Interviewer: The target is ribosomal RNA large subunit methyltransferase H from Desulfonatronum.

Target sequence: MKSICCLAVGRLKTPHWVAAAEHYVKLISRFTRLDQSVVKDAPGHLSPEARNEFEGRALLVGLGPKDLLLGLDVRGHAYSSEGFSAAMAQWLEDPVRRPCFVIGGAYGLSPPVLDRSDRLISLGTMTLPHELARVVLFEQIYRAMTILRGTGYHH

Starting binder sequence: FNSRPSAKALRDFLLQLKYMLREIARIARRVRRARRRLRRSGGSEEAREEVEDREEHLAYAFEILIEAIEEFLAQ

Here is the predicted structure of the unmutated complex.
Amino acid sequence: MKSICCLAVGRLKTPHWVAAAEHYVKLISRFTRLDQSVVKDAPGHLSPEARNEFEGRALLVGLGPKDLLLGLDVRGHAYSSEGFSAAMAQWLEDPVRRPCFVIGGAYGLSPPVLDRSDRLISLGTMTLPHELARVVLFEQIYRAMTILRGTGYHH
Amino acid sequence: FNSRPSAKALRDFLLQLKYMLREIARIARRVRRARRRLRRSGGSEEAREEVEDREEHLAYAFEILIEAIEEFLAQ
Repeated sequence: MKSICCLAVGRLKTPHWVAAAEHYVKLISRFTRLDQSVVKDAPGHLSPEARNEFEGRALLVGLGPKDLLLGLDVRGHAYSSEGFSAAMAQWLEDPVRRPCFVIGGAYGLSPPVLDRSDRLISLGTMTLPHELARVVLFEQIYRAMTILRGTGYHH
Repeated sequence: FNSRPSAKALRDFLLQLKYMLREIARIARRVRRARRRLRRSGGSEEAREEVEDREEHLAYAFEILIEAIEEFLAQ
């Protein structure tokens, strides 16, 4: 069974977002394993551009050469639920690479991370807080898995 | 040919290297844990593949660090 990776800038801190993320990780575990890793936020006094570059290099170090990199960016491809489920099936069938979702910090993904990304994915054009975006991604991964297995969650 | 970096630029770069080295240290610890699992498994194929993948990741992470140093020196 192939696992899914999620690499993000910063740990979840807010108790209700921690609980929500754990809820969906547990549900996902019935289909596949979701491995989570974080890199540390850039120092708070750096300019936005410098923070973005700083966090981008940490993300690139955390990503292995065999990761299928799925970068979260508002300008990425916006899927329907059925489309995301079909894409997930294809990514999970990759014979070598393992799908790895990457979530940037407050200033998004740096150009080097965008260039390294095999796909850019959008959760919608509206801006979401960093922690909520992570919860939404996990819910969408769970939903995609239920569609693949034909369970009754998705309507 | 390079220009001389400002003291601020150098300090920011050294801080970036420190953060990258922290991540590399985490990867190195994962290699050590994977090697321990391999010994405990009696050499299972699954455990050998994990060690191989994590060792490859560690080498790759050092390449990224070197690239960052080279880019800074070329400025």

Designer: All structures and binding effects here are computed, and however plausible, none has been measured.

Interviewer: How does A68L, in the binder's second helix, fare?

Designer: It underperforms in silico, so Ala68 stays. Both alanine and leucine rest against the target's Arg57, but in the first helix, binder Met20 loses target Val61 and binder Glu23 loses target Val39. The larger side chain may nudge the binder out of position.

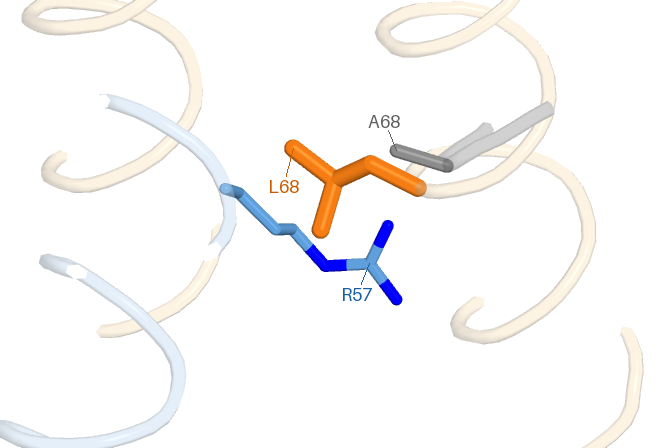
A68L beside target Arg57, with the old side chain in gray, the new one in orange and the target's residues in blue. Only one of the repeated predictions is pictured each time, with dashes for its possible hydrogen bonds; some don't hold up in repeat predictions, and the text doesn't count them.

Interviewer: What about I64L, a turn earlier in that helix?

Designer: This mutation is computed to be favorable and enters the parent sequence. Leucine covers the same hydrophobic target residues as isoleucine, Leu60 and Val61, while binder Ala68 slips away from target Arg57. The contacts don't explain the gain, though leucine's branching, farther from the backbone, generally suits helices better.

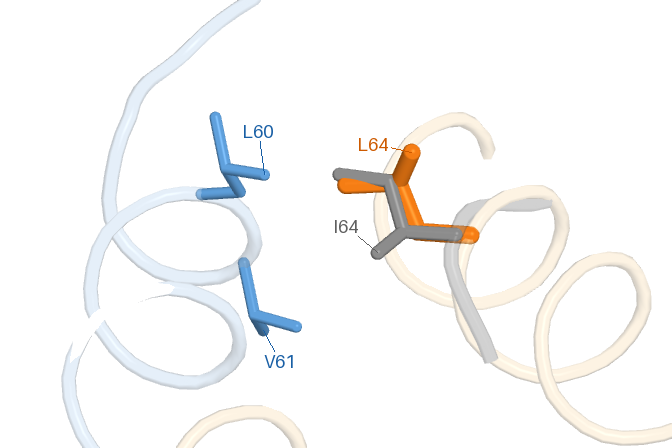
I64L with target Leu60 and Val61.

Interviewer: What happens with H57F, also in the second helix?

Designer: It is predicted to be severely damaging and is dropped. The binder's His57 hydrogen-bonds to the target backbone at Val61, Gly62 and Leu63, and lies along the loop from Gly62 to Pro65. With phenylalanine, no reliable binding arrangement emerges. Its ring cannot form those hydrogen bonds, which probably anchor the helix.

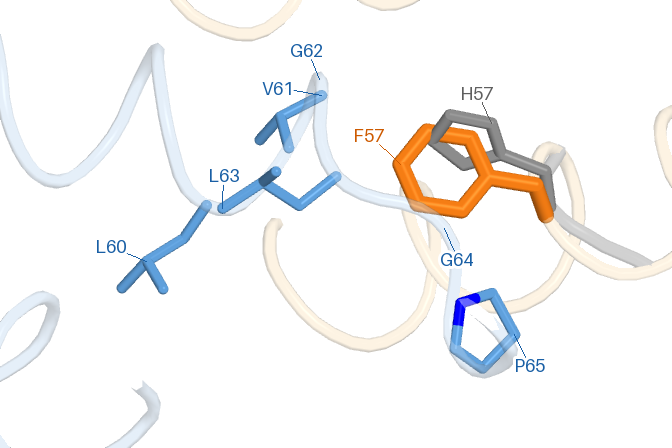
H57F laid onto the earlier design's pose, with target Leu60 through Pro65.

Interviewer: And A61M, one turn along?

Designer: That design underperforms badly in silico, so the binder keeps Ala61. Alanine only grazes the target's Val61, and with methionine the binder's placement becomes uncertain. I infer that the gap is too tight for a long side chain.

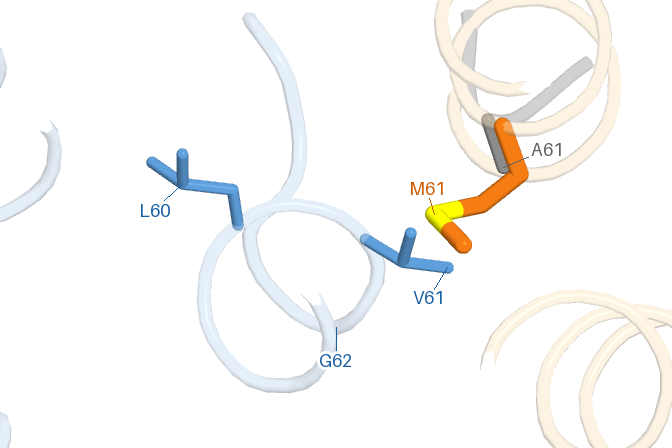
A61M superimposed on the earlier design's pose, near target Leu60, Val61 and Gly62.

Interviewer: How does H57I compare with the parent sequence?

Designer: It is computed to be strongly unfavorable, and His57 remains. Isoleucine has no polar side-chain atoms to take over the bonds to the target backbone, and the complex cannot be modelled with confidence. Aliphatic bulk seems no better a substitute than an aromatic ring.

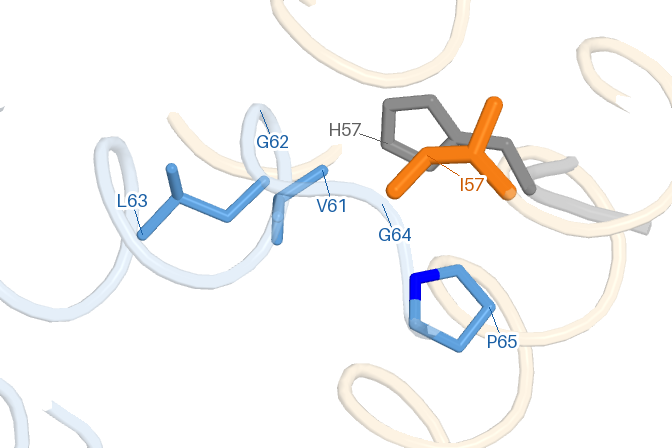
H57I placed on the earlier design's pose, with target Val61 through Pro65.

Interviewer: What does E56D do, right next door?

Designer: It is predicted to be tolerated, without a gain, so Glu56 stays. The binder's glutamate leans on target Pro65 and forms a salt bridge with target Lys66. The shorter aspartate loses the bridge and only brushes the proline, and binder Leu15 also leaves target Pro43. That bridge appears dispensable on its own.

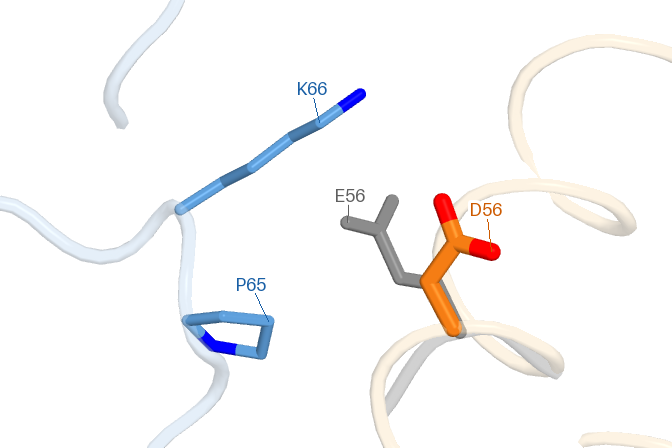
E56D with target Pro65 and Lys66.

Interviewer: In the first helix, what about I27V?

Designer: It outperforms the parent sequence in silico and is carried forward. Isoleucine sits against the target's Val61, whereas valine, one carbon smaller, hardly reaches it. Elsewhere, binder Arg54 comes near target Arg98, pairing like charges. Neither change explains the gain, although relief of crowding is possible.

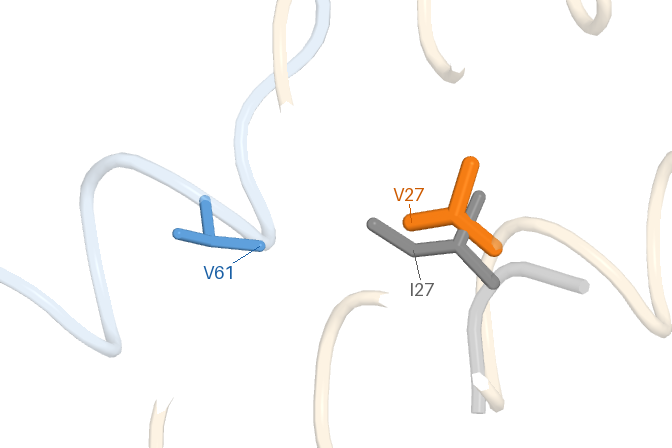
I27V beside target Val61.

Interviewer: And its neighbor, with R26K?

Designer: This is predicted to be advantageous, and Lys26 joins the parent sequence. Both side chains are positive, and both hydrogen-bond to the backbone of Val38 in a target strand. Lysine's smaller tip might fit more easily, but the contacts show no difference.

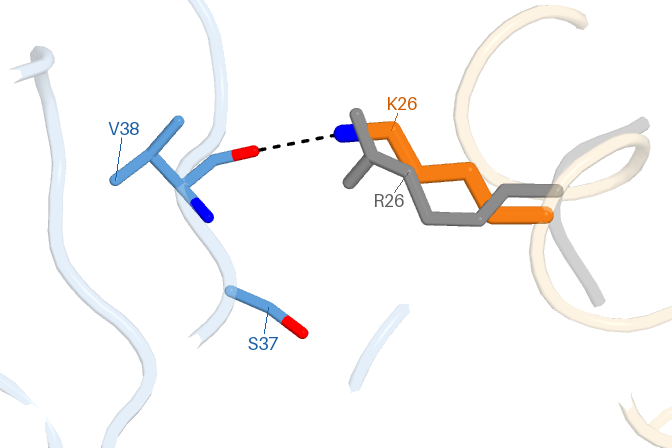
R26K with target Ser37 and Val38.

Interviewer: What comes of N2H, in the binder's N-terminal loop?

Designer: The computed effect is neutral, and Asn2 is retained. Neither asparagine nor histidine makes lasting contact with the target, which probably explains the indifference.

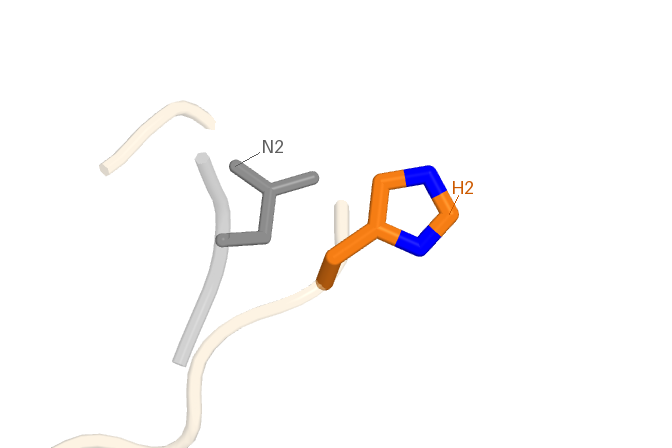
N2H, with no target residue close enough to be drawn.

Interviewer: How does H57V turn out?

Designer: The prediction is heavily damaging, so the binder again keeps His57. In the current parent sequence, histidine bonds to the backbone of target Val61 and Leu63 and nestles against the adjoining loop. Valine yields no trustworthy pose. Nonpolar replacements of different sizes share this result, pointing to histidine's hydrogen bonding, perhaps together with its shape.

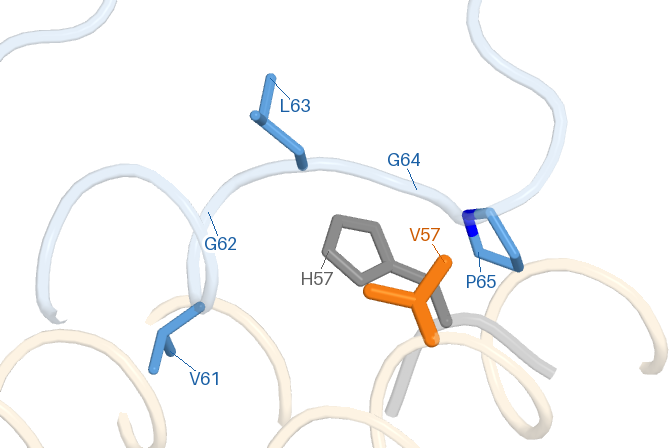
H57V overlaid on the earlier design's pose, with target Val61 through Pro65.

Interviewer: What about D53E, in the second helix?

Designer: It performs about like the parent sequence in silico and is not adopted. The binder's Asp53 forms a salt bridge with target Lys66, while glutamate finds no stable partner despite having the same charge. Binder His57 also loses touch with target Gly62. This bridge, too, seems to contribute little individually.

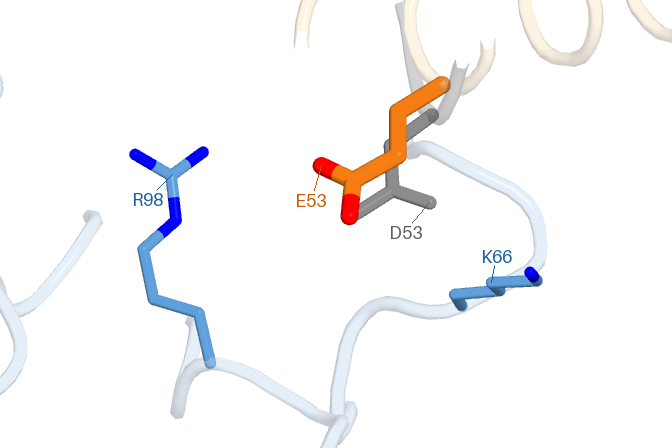
D53E with target Lys66 and Arg98.

Interviewer: What happens when K8Q and M20Y come together in the first helix?

Designer: The pair is computed to be highly unfavorable, and neither is kept. Binder Gln8 hydrogen-bonds to target His45, which lysine only skims, and binder Tyr20 meets target Arg57 and Val61 as methionine does. However, binder Asp12 loses target Leu46, and binder Gln16 loses its hydrogen bond to target Arg57. The rigid tyrosine might displace the helix, but the mutations' effects cannot be separated.

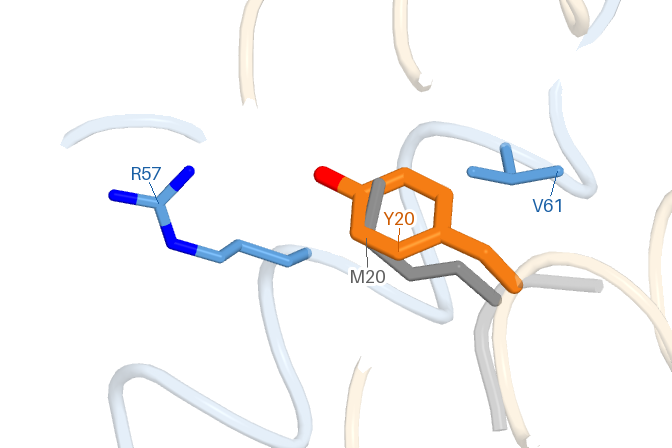
M20Y with target Arg57 and Val61.

Interviewer: And L15F, in the same helix?

Designer: It underperforms in silico, leaving Leu15 in place. Leucine touches the target's Pro43 and Phe54, while phenylalanine reaches only Phe54. Binder Tyr19 gains a hydrogen bond to the backbone of target Lys40 and a contact with target Ala58. The ring may shift the local fit in a way those additions cannot offset.

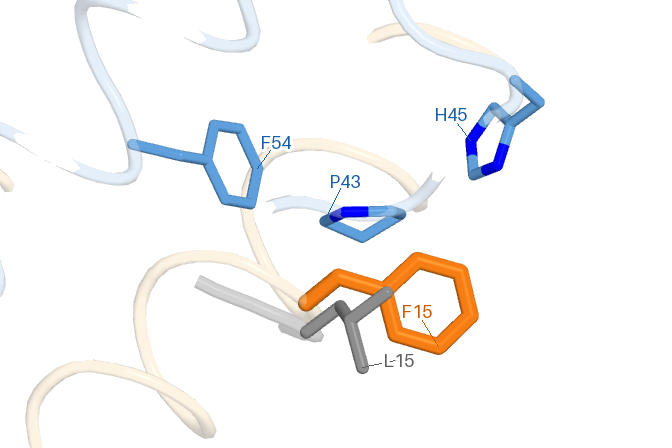
L15F with target Pro43, His45 and Phe54.

Interviewer: Back in the second helix, how does A61L do?

Designer: It is predicted to be very damaging, so Ala61 stays. The alanine's faint contact with target Val61 gives way to a complex with no dependable arrangement. Leucine and methionine behave alike here, suggesting that a light contact can reflect close approach of the helices, with no room to fill.

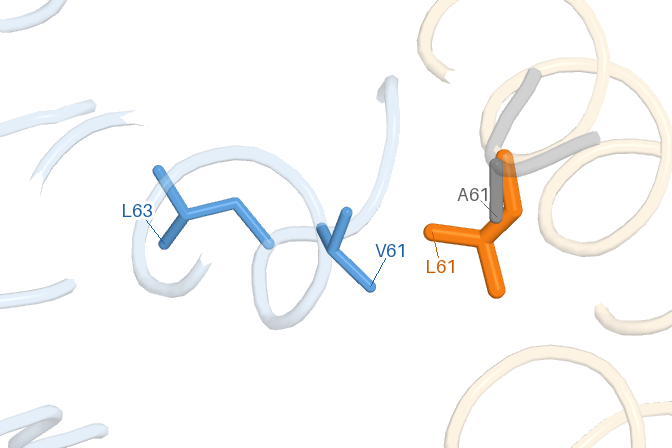
A61L set on the earlier design's pose, near target Val61 and Leu63.

Interviewer: What is the effect of Y60H?

Designer: The mutation is computed to be roughly neutral, and the binder keeps Tyr60. Tyrosine lies against target Pro65, whereas histidine makes only glancing contact with target Leu63, Pro65 and Arg116. Close packing of this ring on the proline seems optional.

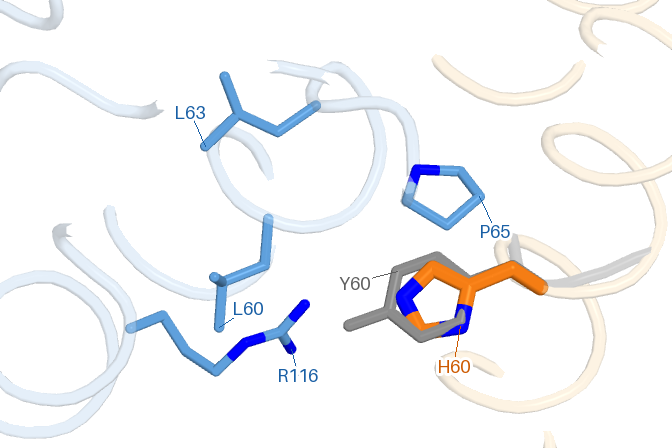
Y60H with target Leu60, Leu63, Pro65 and Arg116.

Interviewer: What about Q16I together with Y19E, in the first helix?

Designer: This design outperforms the parent sequence in silico, and both mutations are kept. Binder Ile16 gives up glutamine's hydrogen bond to target Arg57, but still sits against that residue and target Phe54, and adds target Glu53. Binder Glu19 touches target Lys40 and Phe54, as tyrosine does, while binder Asp12 loses a hydrogen bond to target His45. Isoleucine may suit the nonpolar surface around the phenylalanine, and glutamate may complement the lysine's charge, though no salt bridge appears. Neither can be credited alone.

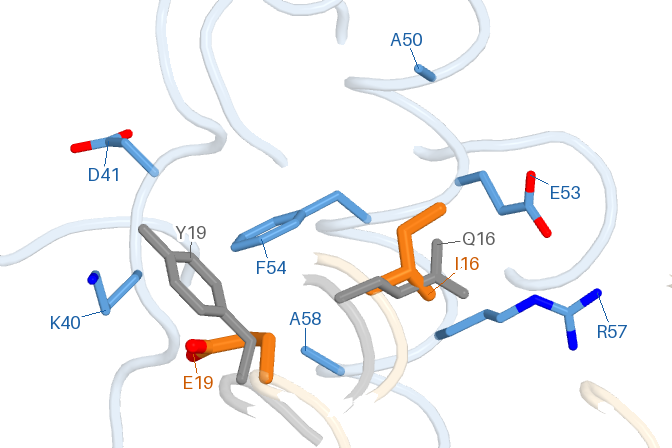
Q16I and Y19E with target Lys40, Asp41, Ala50, Glu53, Phe54, Arg57 and Ala58.

Interviewer: Which design is best overall?

Designer: That one, carrying Q16I, Y19E, R26K, I27V and I64L. It far outperforms the starting binder in silico, and its interface is predicted with confidence.

Final binder sequence: FNSRPSAKALRDFLLILKEMLREIAKVARRVRRARRRLRRSGGSEEAREEVEDREEHLAYAFELLIEAIEEFLAQ

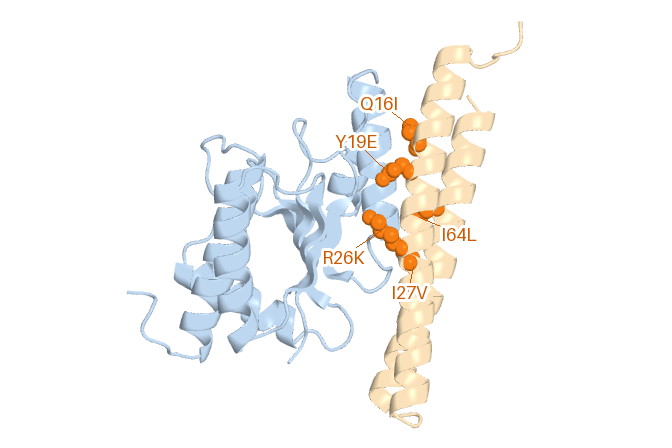
The whole final complex, with the target in pale blue, the binder in pale orange and side chains that differ from the start as orange spheres.

Interviewer: So what does this target want from a binder?

Designer: The predictions favor two helices gathered around the target's Phe54, Arg57 and Val61, with a polar anchor on the following loop. That anchor is binder His57, which hydrogen-bonds to the target backbone. Nearby, the binder does best with a small alanine at 61 and leucine at 64.

On the binder's first helix, the predictions favor hydrophobic Ile16 combined with acidic Glu19 over target Phe54, a compact valine at 27, and lysine at 26 reaching the backbone of target Val38. Binder Met20 and Glu23 also cover target Val61, and binder Glu71 pairs with target Arg57, though their individual contributions are unknown. Binder positions 53, 56 and 60 each accept a related side chain, as does position 2, away from the interface.

The changes to avoid, by these predictions, are nonpolar replacements for binder His57, added bulk at binder positions 61 or 68, phenylalanine at 15, and K8Q combined with M20Y.